Interviewer: The target is a HEPN domain-containing protein from Pseudonocardia, with this sequence: MRAHEEKRDRERRETRERIEAGAKALRKLGSARQFADNYREAYMLFCVAAVFDTLAGHTERVPSVMVSDALRACQYLLEPLPGDRRREAGRPAGVRPLDQS

The starting design is an 80-residue minibinder: SSNKALKKIQKKVEKLIKKNIDKEEADKIRFKVTEELKEIYEKAEKEGADDDELEKILEQIDEIFDLLEEVYKKVRKRNQ

Structure prediction before any mutation:
């Protein structure tokens, strides 16, 4: 296998895996909203997670802007915002009751 | 106790990982499991559990959600 084919395969796998991690984070958010009795929001988040899971398996078959938009959403789901680093100690949003502050 | 109830749910999820369930069923199970976990957390809180006990319950809840992700992983593999 040629080196640039290996690089492309690795980048594709990493993209799939990151979108799948985003879907996991969306489901955790959905459960957290369910804990707070926000059932409409919980169902919406579960549905969006399902969209991300489907997209993760088809990234080479959709317009590239869809993949980049999904990856941007994953960035906000998986990484702390500037100024929030003390709350996010390396963990995505979890099942805990939402912080009210 | 909360620990016994949480372990029971965890074992139920572990059995589900071995089954071939579709995405719609997985979502229904996640919703139902979350309701059960919410009831356990709220009961402990109502009974006066301190912050350390509630944090341990949340850690076990997080572990159960990680187990549920194995169900979704299998669903994805079947649809490839």
């Amino acid at each position: 296998m040629r080196a640039h084919e290996e690089k492309r395969d690795r980048e594709r796998r990493e993209t799939r895996e990151r979108i799948e991690a985003g879907a996991k984070a969306l489901r955790k958010l959905g459960s957290a909203r369910q804990f707070a009795d926000n059932y409409r929001e919980a169902y919406m988040l579960f549905c969006v997670a399902a969209v991300f899971d489907t997209l993760a398996g088809h990234t080479e078959r959709v317009p590239s802007v869809m993949v980049s938009d999904a990856l941007r959403a994953c960035q906000y789901l998986l990484e702390p915002l500037p100024g929030d680093r003390r709350r996010e100690a390396g963990r995505p949003a979890g099942v805990r009751p939402l912080d009210q502050s | 106790s909360s620990n016994k109830a949480l372990k029971k749910i965890q074992k139920k999820v572990e059995k589900l990982i071995k089954k071939n369930i579709d995405k719609e069923e997985a979502d229904k199970i996640r919703f139902k499991v979350t309701e059960e976990l919410k009831e356990i957390y709220e009961k402990a809180e109502k009974e006066g559990a301190d912050d350390d006990e509630l944090e341990k319950i949340l850690e076990q809840i997080d572990e159960i959600f990680d187990l549920l992700e194995e169900v979704y992983k299998k669903v994805r593999k079947r649809n490839q």

Where do they meet?

Designer: Binder helices 2 and 3 lie against a mostly helical site. Helix 2 covers the target's aromatic F35, Y39, Y43 and F46 and reaches its loop residue D37. Helix 3 forms salt bridges with target E20, K24, R27, K28 and D53. All structures and binding outcomes here are predictions, with no experimental measurements behind them. Each candidate carries substitutions in the binder and is compared with the reference, the best design so far.

Interviewer: Does L37F reduce binding to the target?

Designer: No, predicted binding holds. The helix 2 leucine rests against target F35, whereas phenylalanine only grazes it, so the extra bulk seems to add nothing. The starting design remains the reference.

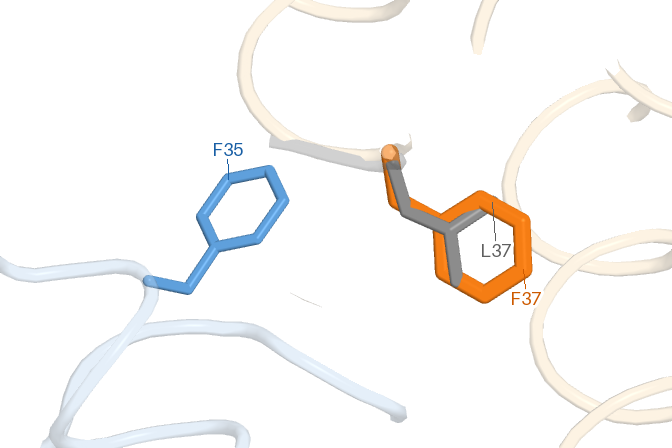
L37F beside target F35, with the old side chain gray, the new one orange and the target blue. Here and below, any dashes link polar atoms that lie close in one sampled model; the text follows the consensus of the predictions, so the two can differ.

Interviewer: Would R30Q/E35I/Y41L/I61V lose grip on the target?

Designer: Yes, its modelled grip would loosen sharply. Isoleucine cannot make the hydrogen bonds from binder E35 to target Q34 and Y39, and the smaller residues at 41 and 61 lose target F35 and V95, respectively. Binder Q30 still bonds to target S31. The losses may add up, but none is isolated.

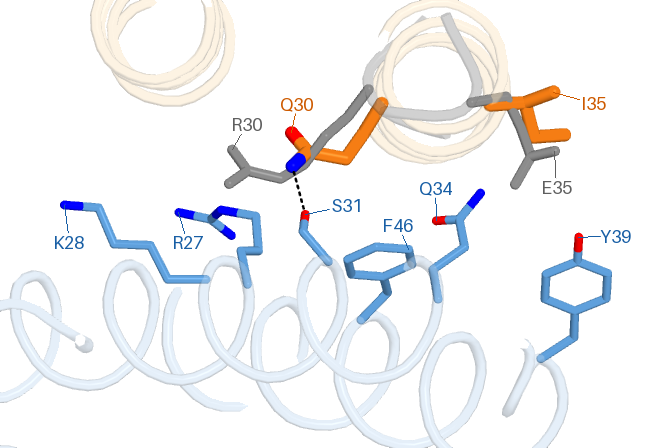
R30Q and E35I with target R27, K28, S31, Q34, Y39 and F46.

Interviewer: What is your best estimate for T34L/E35Q/D66F/E69W: does it strengthen, weaken or preserve binding?

Designer: Weakens it greatly, by this estimate. The candidate cannot be placed reliably, so its contacts are unknown. In the reference, binder D66 and E69 pair with the target's basic patch of K24, R27 and K28, and uncharged rings probably suit that patch poorly.

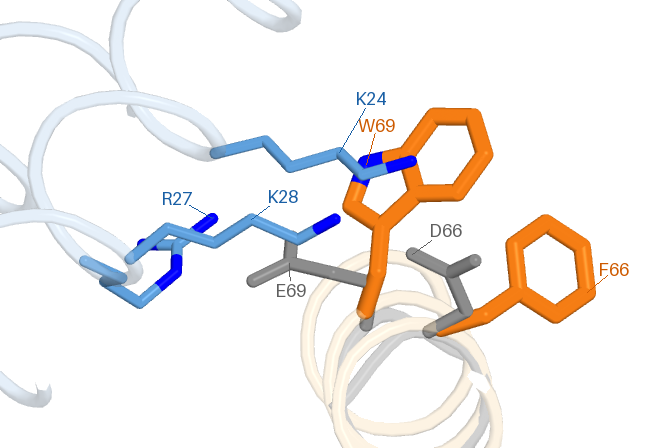
E69W and D66F laid onto the earlier design's pose, with target K24, R27 and K28.

Interviewer: Is F31I/E35Q/F65T/Y72T expected to keep, gain or lose binding?

Designer: Likely to lose a great deal. Binder positions 31 and 35 both let go of target Y39, while the helix 3 threonines at 65 and 72 lose target S31 and most of the contact with its R27. Shrinking three aromatic side chains plausibly leaves the interface underfilled.

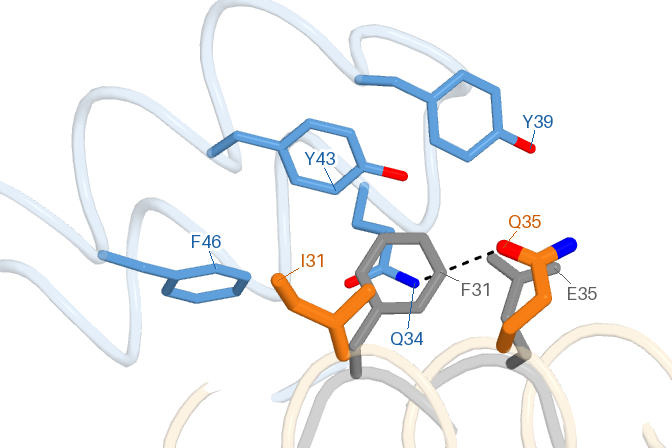
F31I and E35Q with target Q34, Y39, Y43 and F46.

Interviewer: Which direction does binding move with T34V/Y41F/E42R/F65L?

Designer: Upward, in the prediction. On helix 2, E42 has no stable target partner, but arginine there forms a salt bridge with target D37 and a hydrogen bond to the target's F35 backbone. Binder V34 gives up threonine's hydrogen bond to target S31, while binder F41 and L65 maintain contact with target F35 and S31, respectively. The new charge pair is a plausible explanation, though no substitution can take sole credit. All four enter the reference.

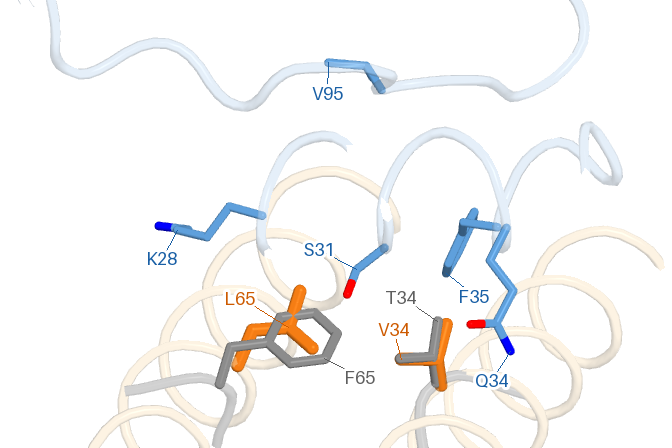
T34V and F65L with target K28, S31, Q34, F35 and V95.

Interviewer: Does E69W alone reduce binding?

Designer: Yes, it reduces predicted binding severely. Tryptophan on helix 3 lies against target K24 and R27, but glutamate's salt bridge to that arginine is gone. Packing apparently cannot replace the charge.

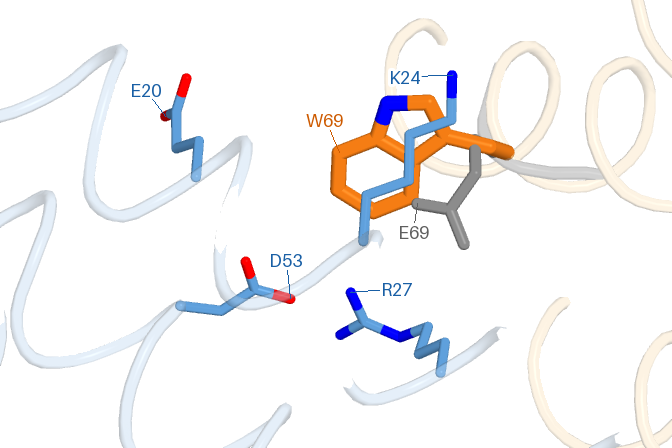
E69W with target E20, K24, R27 and D53.

Interviewer: If K38I/R42V/I61F/R76H were made, would it lose grip?

Designer: Yes, its grip is expected to loosen drastically. No dependable pose emerges. The substitutions remove the salt bridges from binder K38 and R42 to target D37, and replace binder R76, the partner of target E20 and D53. Losing charge pairs at both ends of the site may be the cause.

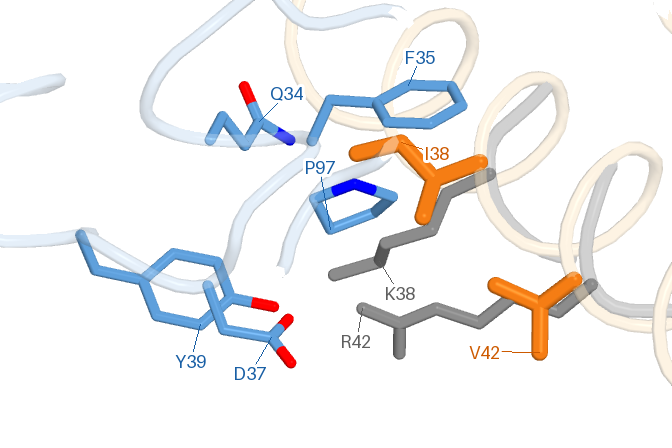
K38I and R42V laid onto the earlier design's pose, with target Q34, F35, D37, Y39 and P97.

Interviewer: By your estimate, does L58M strengthen, weaken or preserve binding?

Designer: Preserves it, as computed. The helix 3 leucine only brushes target F35. Methionine reaches target V95 and R96, but binder D62 loses its salt bridge to target K28, and binder L65 leaves target S31. These changes may cancel, and the reference keeps leucine.

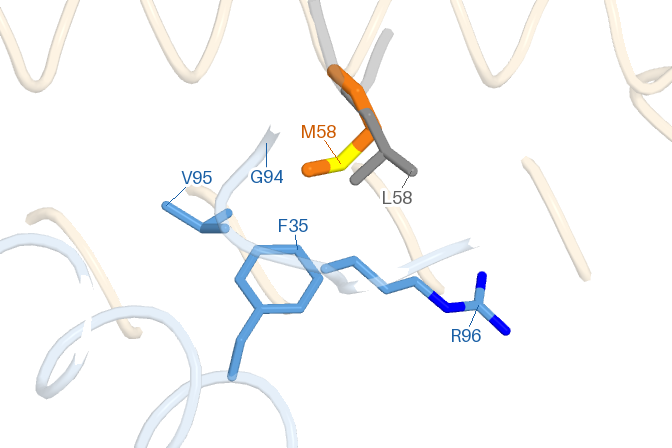
L58M with target F35, G94, V95 and R96.

Interviewer: Should D62L keep, gain or lose binding?

Designer: It is predicted to lose heavily. Leucine touches target P97, but this helix 3 position no longer pairs with target K28, and binder L65 again leaves target S31. Since L58M loses the same contacts harmlessly, they cannot be the whole explanation; the negative charge itself may matter.

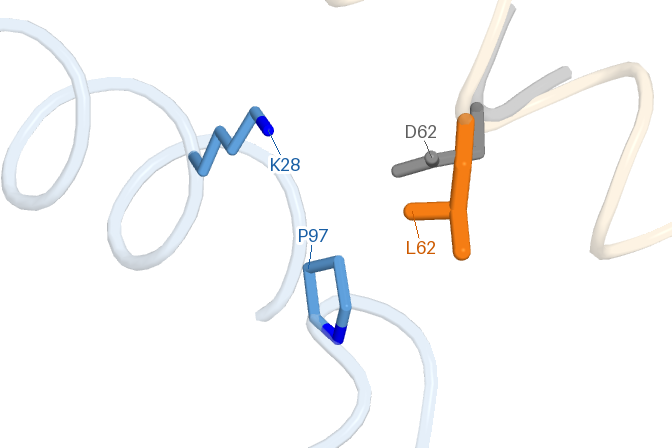
D62L with target K28 and P97.

Interviewer: Which way does binding move with D27G/R30Y/E35Q/L58K?

Designer: Downward, as modelled. Binder Y30 adds contact with target R27, while binder Q35 keeps its hydrogen bonds but stops packing against target Y39. Neither G27 nor K58 on the binder holds the target steadily. Glycine may also destabilize helix 2, though the effects cannot be separated.

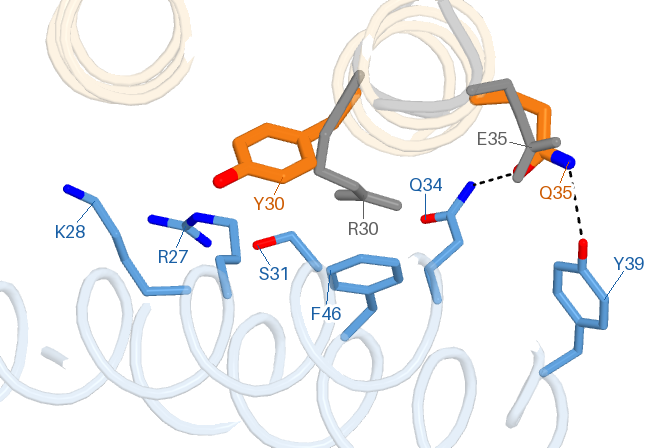
R30Y and E35Q with target R27, K28, S31, Q34, Y39 and F46.

Interviewer: Does I61M reduce binding?

Designer: No, it increases predicted binding. Both side chains reach from helix 3 to target F35. With methionine, binder V34 also meets that ring, and binder K38 gains a hydrogen bond to the target's Q34 backbone. The flexible, unbranched chain may let its neighbours settle closer. M61 joins the reference.

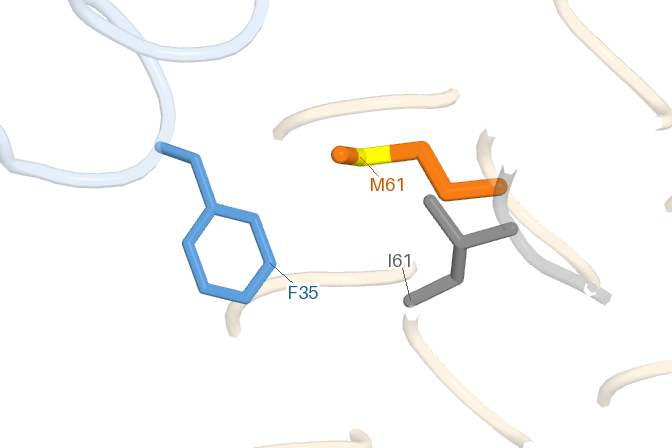
I61M with target F35.

Interviewer: Would F41Y loosen the grip?

Designer: No, the computed grip stays about the same. Either ring on helix 2 lies against target F35, so the hydroxyl seems unimportant. The reference keeps phenylalanine.

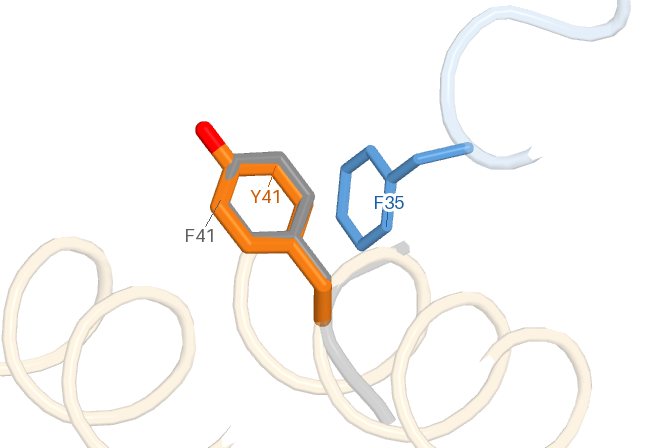
F41Y with target F35.

Interviewer: Would you estimate that E47D strengthens, weakens or preserves binding?

Designer: Preserves it, by this estimate. Neither acid at this helix 2 position engages the target, which probably explains the tolerance. The reference is unchanged.

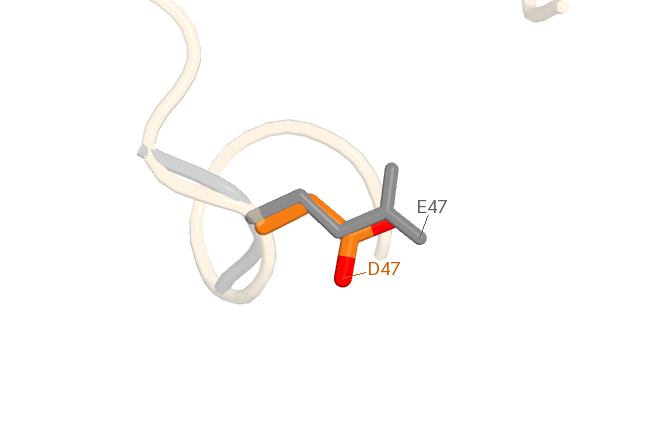
E47D, with no target residue close enough to draw.

Interviewer: Is K38N/F41L/R42K/Y72Q expected to keep, gain or lose binding?

Designer: A large loss is expected, and the pose is too uncertain to read. In the reference, binder K38 contacts target Q34, F35, D37 and Y39, a job that short, neutral asparagine is unlikely to manage. The rings facing target F35 and R27 also disappear, so the blame may be shared.

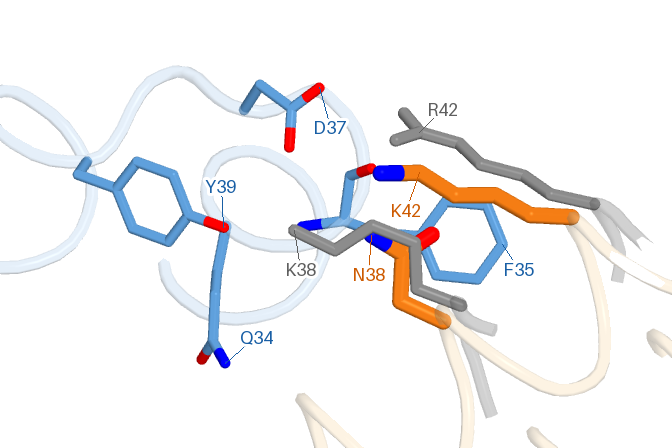
K38N and R42K laid onto the earlier design's pose, with target Q34, F35, D37 and Y39.

Interviewer: Where does binding go with K23Q?

Designer: Downward, by prediction. The helix 2 lysine sits against target A50, whereas glutamine only skims target R27, A50 and D53. Binder L65 also loses target S31. Looser packing, or the missing positive charge near target D53, could be responsible.

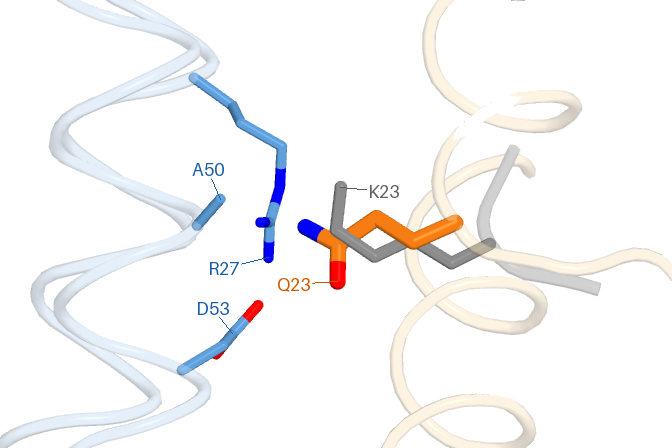
K23Q with target R27, A50 and D53.

Interviewer: Does K32N reduce binding?

Designer: No, modelled binding holds. Neither residue at this helix 2 position has a lasting target contact, so there seems little to disturb. Lysine stays.

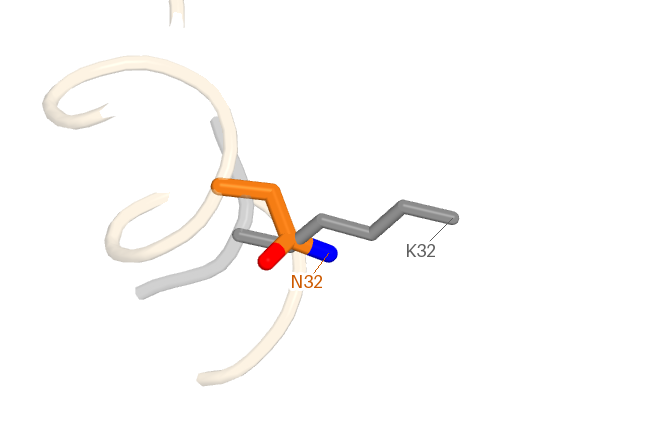
K32N, with no target residue close enough to draw.

Interviewer: Which design is best overall?

Designer: The one carrying T34V/Y41F/E42R/I61M/F65L, which has a confidently modelled interface and is predicted to bind better than the start: SSNKALKKIQKKVEKLIKKNIDKEEADKIRFKVVEELKEIFRKAEKEGADDDELEKILEQMDEILDLLEEVYKKVRKRNQ

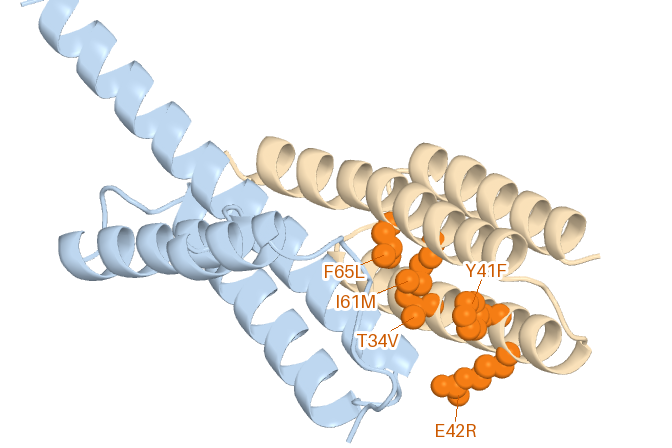
The whole final complex, with the target pale blue, the binder pale orange and side chains that differ from the start as orange spheres.

Interviewer: What does this target want from a binder?

Designer: The predictions favor a hydrophobic cluster around target F35, built from binder V34, L58, a flexible M61 and either phenylalanine or tyrosine at 41. Beside it, binder F31 covers target Y39, Y43 and F46, and binder E35 hydrogen-bonds to target Q34 and Y39, while binder Y72 lies against target R27. Support for those three comes only from combined substitutions.

They also favor complementary charges: binder acids at 62, 66 and 69 facing target K24, R27 and K28, long basic side chains at 38 and 42 for target D37, and arginine at 76 for target E20 and D53. Single substitutions make the clearest case for keeping binder K23, D62 and E69, whereas the changes at 32 and 47, away from the target, matter little. By these predictions, avoid trading charged interface residues for hydrophobic bulk, and avoid shrinking several contacting aromatics at once.